The target is a bacterial protein containing a DUF3786 domain, and the binder is a nanobody, numbered sequentially along its chain. All structures and outcomes here come from computer prediction, and none has been tested experimentally.

Target sequence: MLYNRCSEVDENFWRDLAQADPEDILQRTGVRRNHNALHIPYFNRELVVDQEQRRIFLADAPADEPGFRRCLITLLYLLLIDKSALGPPVSPLELPGATMFFQQSGPHAIPSAPLEERFGRDLPGFLEVGRRLGAETRAGGDAALAFRVFPGLTVEVILWLADDEFPAQVSFTVPAQLHRFWQHDAVLGLLGVVVKELLQADTPAAK

Starting nanobody: EVQLVESGGGVVQPGGSLRLSCVASRIKIQYIPIAWYRQTPGNQRDWLATIGVMGGIEYADSVKGRFTVSRDNAKNTVYLQMNSLRPEDTALYYCRDVQTDYWGQGTLVTVSS

Predicted starting complex, target first:
């Protein structure tokens, strides 16, 4: 709860980024560099990472301050991920060690409930937010959408609609081998970013 | 090779406070989740709190509100601030790298009048 803003990310992550080999970052992630800024595809938008100002912002909305979670996930992606070593989609629970992490308490729960509540009886709404975020359709559930969070880091969201007998269910996939680069609380943070983006994209059209 | 060293244990009266430290070597603490445990003789280690890479902090119900975990990445250290100590808090306290199951040697806390 204390961590709401990008400025609260520990400066040591920024120091590590400044000390990292820029060519290594580009090769592992495929992001672009322009002067002192890195340009990262983010869903169907673009994040700009400004190392001088220690800011991360959307290229099309630079005044919109990103939250702490999005900023730290972005830095962990740049610092740690090798996209060529990530594998096909798996449940987060299939990652080694994940069942010990995701089963411990409420705050470590996979964050499916907000999407189940919003979209569990609204398939057209789910598909529309997918379209707004540039998601690709996948097989699975009543609908499944693939969201490219960062290059090589795709999260699938699989929706089973509620009916008279069963409540709605949402499940996620992440790339296999993600645990080799990220701790499970960062995987949880990634899922939180996806949930937030879907819910934020769910803005009714003007009256 | 990751090593974790606990310190700050000692003898304190009930109601008192104590701050434990968990210092890491050979790895930057900002990239690993650290948990605190305690153990009394003849019992299993009890989980107390965990601080994750993303900064989330979880507490066991038995210590919630009395214990606080924090991280100082510049000093490569995780702290456990223990307030309103009770005799039942007497134990050997450990820090642990959650993902690699590496434990420190522990630091003894004794709460007695």

The target's site combines hydrophobic helix residues, including F13, L76 and L80, with acidic D16 and a polar stretch from H179 to D185. Initially, the nanobody's CDR1 lies against F13 and D16, CDR2 reaches L76 and D185, and CDR3 touches Q183.

## Q30Y and Q99N

What happens with Q30Y in CDR1 and Q99N in CDR3? Predicted affinity is lower. Y30 keeps the hydrogen bond to target D16 but loses the one to the N12 backbone. N99 bonds to target Q183 and rests against H184. These contacts do not clearly explain the decline, and the starting design stays.

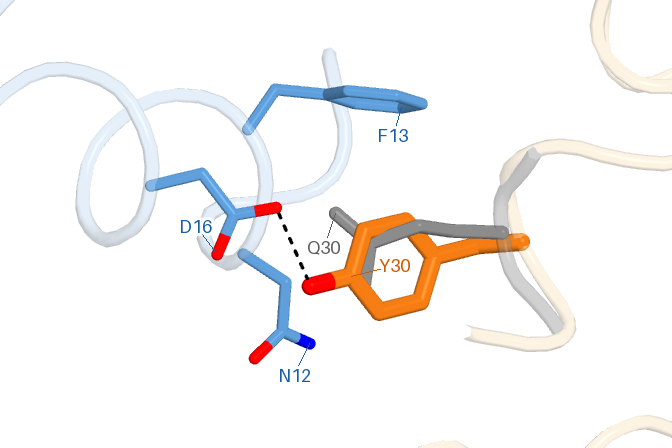
Q30Y beside target N12, F13 and D16, with the old side chain gray, the new one orange and target residues blue. Throughout, dashed lines are the polar contacts of just the one model drawn; some don't hold up in repeat predictions, and the text doesn't count them.

## Y31D and G52S

How does the nanobody fare with Y31D in CDR1 and G52S in CDR2? It is far less likely to bind, by the model, which finds no reliable pose. Y31 had covered target F13, L76 and L80 and bonded to D16, while G52 only grazed D185. Aspartate probably suits that hydrophobic, acid-edged patch poorly, though serine may contribute.

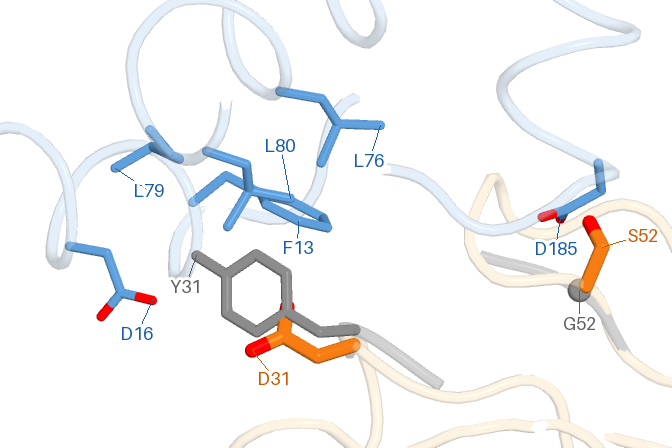
Y31D and G52S, laid onto the earlier pose, near target F13, D16, L76, L80 and D185.

## Y31F and G55P

What about Y31F with G55P in CDR2? Predicted affinity is far lower, again without a trustworthy pose. Phenylalanine lacks the hydroxyl for bonding to target D16. Proline restricts the backbone where glycine had brushed target Y3. Either could be responsible.

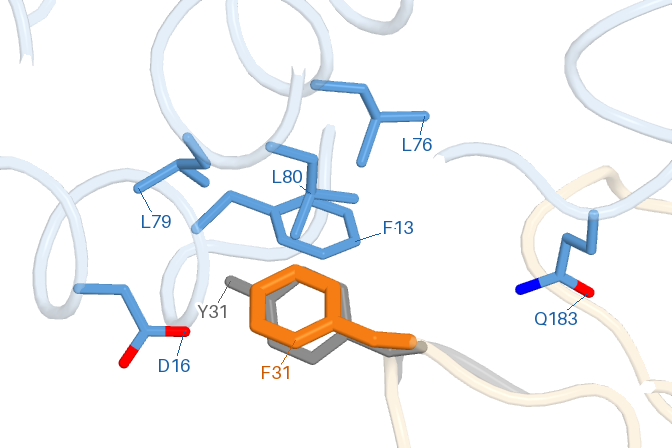
Y31F among target F13, D16, L76, L79 and L80.

## Q30Y and P33H

Does Q30Y behave differently alongside P33H in CDR1? The pair has higher predicted affinity and gives the best design so far. Y30 contacts target N12, F13 and D16 as before. Proline only leaned on target Q183, whereas H33 also reaches F101 and D185 and makes a backbone hydrogen bond to Q183, plausibly using the amide hydrogen that proline lacks.

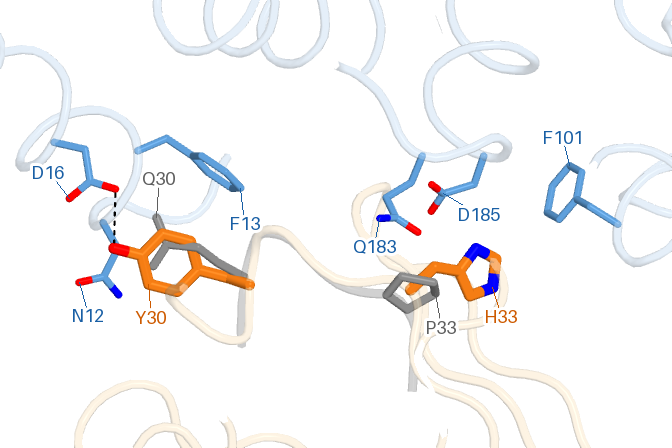
Q30Y and P33H with target N12, F13, D16, F101, Q183 and D185.

## H33S and Q99N

What follows from adding H33S and Q99N? Binding becomes more likely, by the model, and both are kept. S33 gives up target F101 but retains the backbone bond to Q183 and adds a hydrogen bond to D185. N99 preserves glutamine's bonds to the target backbone at W182 and H184, adding bonds to the H179 backbone and the H184 side chain. Short polar groups seem to fit this stretch.

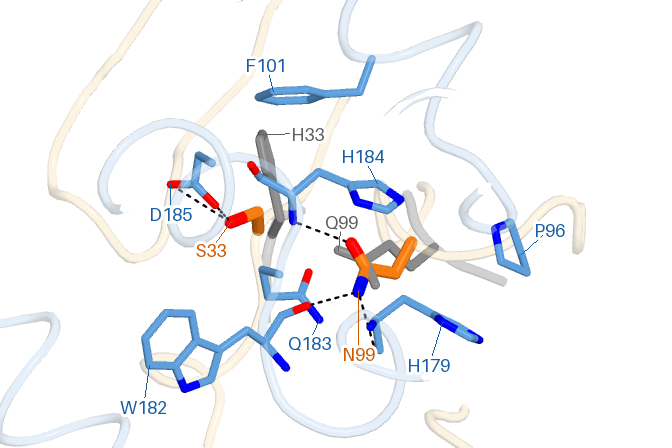
H33S and Q99N against target H179, W182, Q183, H184 and D185.

## Y30K and S33G

Where do Y30K and S33G lead? To far lower predicted affinity. K30 forms a salt bridge with target D16, but G33 has no side chain to bond to D185 or rest on Q183. Binder D97 also loses its bond to target Q183. The new charge pair apparently cannot offset these losses.

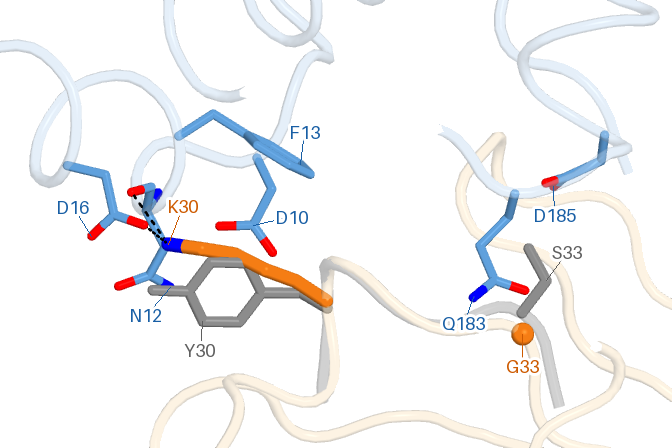
Y30K and S33G near target N12, F13, D16, Q183 and D185.

## G52L and D97S

And G52L in CDR2 with D97S in CDR3? Predicted affinity is higher, making this the best design so far. Leucine settles against target D185, which glycine hardly reached, and serine maintains aspartate's bond to Q183. Binder K28 and R71 gain salt bridges to target D16 and D10, and binder G56 bonds to target Y3. The benefit may be spread across the interface.

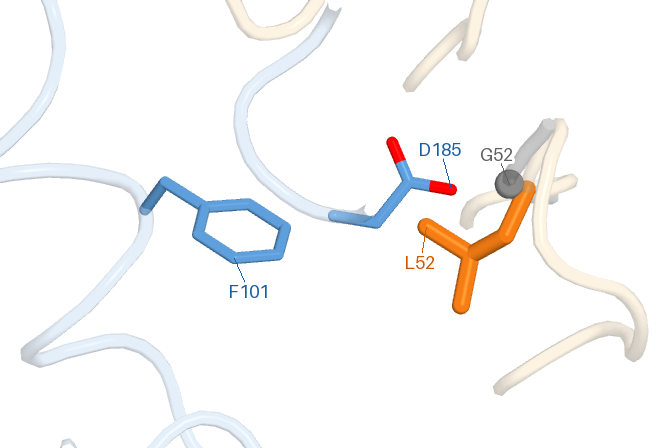
G52L beside target F101 and D185.

## E58D and N99I

What do E58D in CDR2 and N99I do? The candidate is less likely to bind, by the model. D58 still bonds to target H108, with less surface contact. Isoleucine's side chain cannot hydrogen bond, and the links to target H179, W182 and H184 disappear, probably the larger cost.

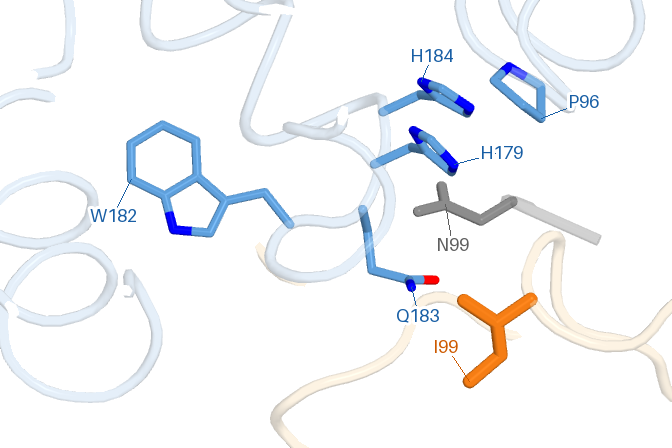
N99I near target H179, W182, Q183 and H184.

## T50W and G55Y

How do two aromatics in CDR2, T50W and G55Y, compare? Predicted affinity is about the same, so neither is kept. Replacing residues that scarcely met the target, W50 contacts its F101 and H108, and Y55 its R69, D185 and L188. Losses elsewhere, including binder V53's contact with target L76, may cancel the gain.

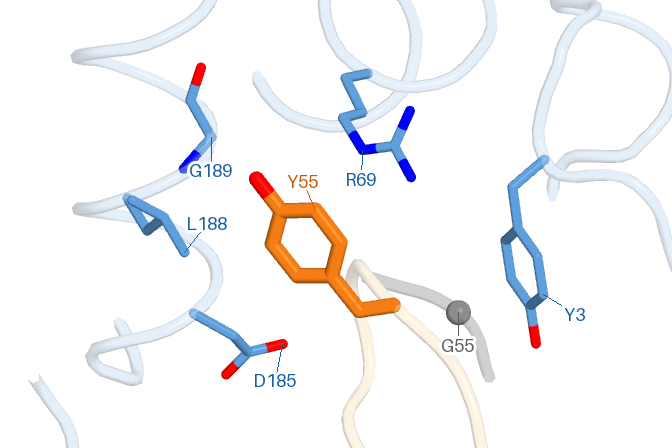
G55Y with target Y3, R69, D185 and L188.

## S33D and L52Y

What is the effect of S33D with L52Y? The model gives a lower affinity. Y52 extends to target F101 and bonds to H108, but D33 replaces serine's hydrogen bond to target D185 with a nearby like charge. Repulsion is a plausible cause.

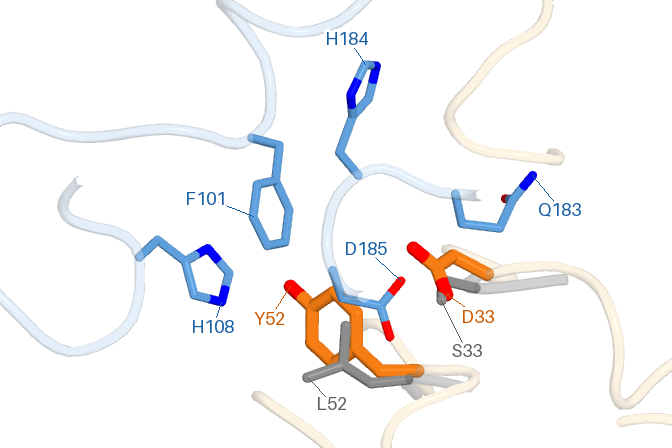
S33D and L52Y near target F101, H108, Q183 and D185.

## V53P and G56N

How does CDR2 respond to V53P and G56N? Binding is far less likely, by the model. Proline cannot donate valine's backbone bond to target D185 and leaves L76. N56 touches target Y3 without glycine's backbone bond. Binder M54 also loses target R69, I73 and its bond to D185, suggesting that the loop has shifted.

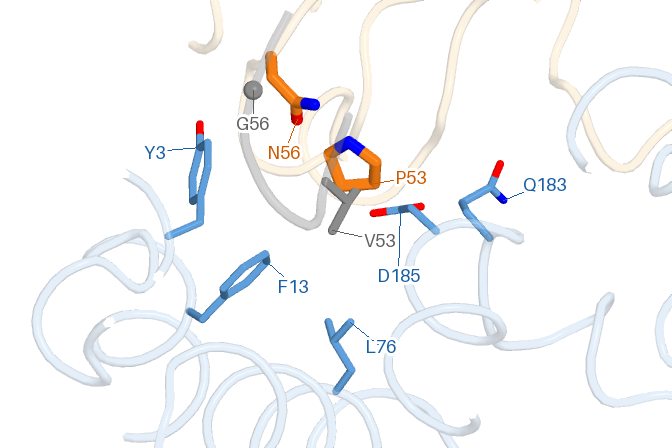
V53P and G56N with target Y3, L76, Q183 and D185.

## Y31R and N99S

What comes of Y31R with N99S? Predicted affinity is lower. Arginine forms a salt bridge with target D16 and touches L80, but abandons F13, L76 and L79. Serine keeps the bonds to the target backbone at W182 and H184 but misses H179. Both losses may matter.

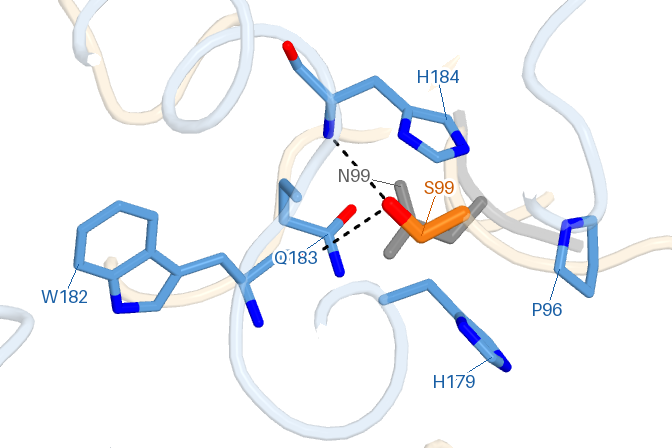
N99S beside target H179, W182, Q183 and H184.

## V53Y and R96E

What if V53Y accompanies R96E in CDR3? By the model, this candidate is less likely to bind. Y53 keeps valine's contacts with target L76 and D185 and adds Q183 and A186. Position 96 loses its faint touch on target M100, and binder S97 its bond to target Q183. The contacts leave the cause unclear.

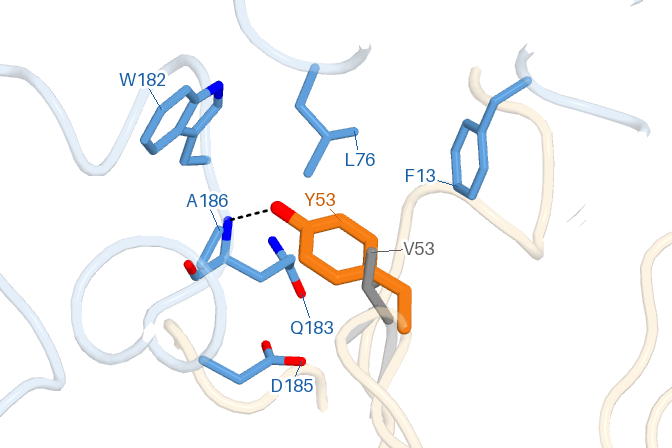
V53Y among target L76, Q183, D185 and A186.

## Y30H and I32L

How do Y30H and I32L in CDR1 fare? Predicted affinity is essentially unchanged, and the best design so far stays. Histidine preserves the bond to target D16 and the contacts with N12 and F13, so it seems a workable substitute. Leucine, like isoleucine, only skims target Q183.

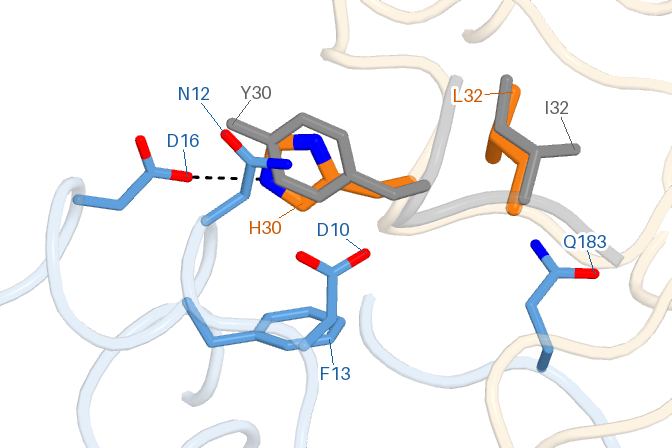
Y30H and I32L near target N12, F13, D16 and Q183.

## Y30M and S33R

And Y30M with S33R? This pair has lower predicted affinity. Methionine covers the same target residues as tyrosine but loses the hydrogen bond to D16. Arginine adds a bond to target Q183, yet neither replaces serine's bond to D185 nor forms a salt bridge there. The missing bonds to both aspartates may explain the drop.

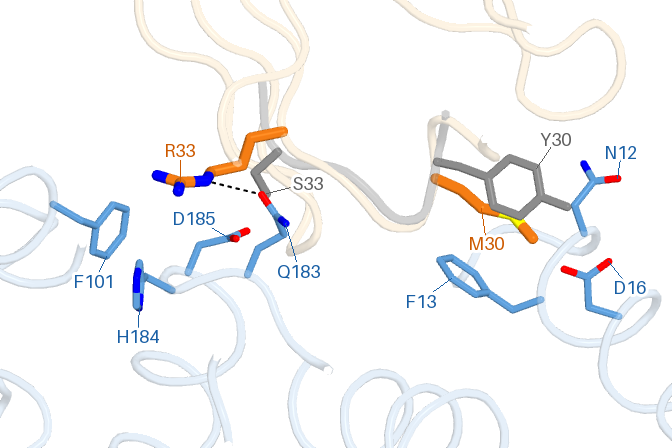
Y30M and S33R with target N12, F13, D16, Q183 and D185.

## What the target wants

The best design overall carries Q30Y, P33S, G52L, D97S and Q99N. Its interface is confidently modelled, and its predicted affinity is far higher than at the start.

Final nanobody: EVQLVESGGGVVQPGGSLRLSCVASRIKIYYISIAWYRQTPGNQRDWLATILVMGGIEYADSVKGRFTVSRDNAKNTVYLQMNSLRPEDTALYYCRSVNTDYWGQGTLVTVSS

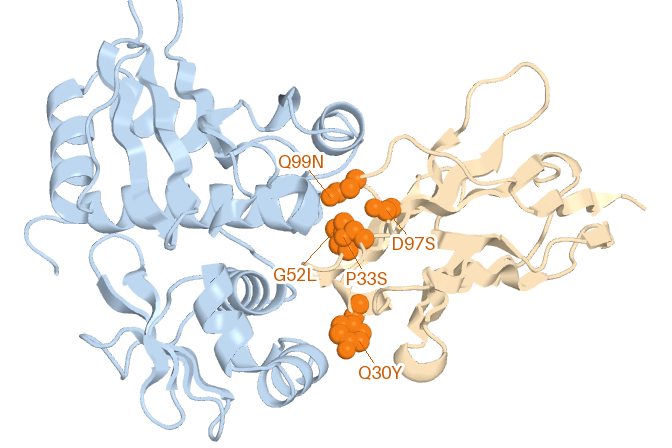
The final complex, with the target pale blue, the binder pale orange and side chains that differ from the start as orange spheres.

Because substitutions came in pairs, individual preferences are inferences. In CDR1, the predictions favor rings that can hydrogen bond: tyrosine or histidine at 30 and tyrosine at 31, covering the target's F13 region while bonding to D16. Around target H179 to D185, they favor short polar side chains, with serine at binder positions 33 and 97 and asparagine at 99. In CDR2, they favor hydrophobic L52, V53 and M54, with the backbones of 53 and 54 free to bond to target D185.

The predictions argue against proline in this part of CDR2, an acid at 33, a hydrophobic residue at 99, and trading the CDR1 rings for charges. Extra bulk in CDR2 brings more contacts without a reliable predicted gain.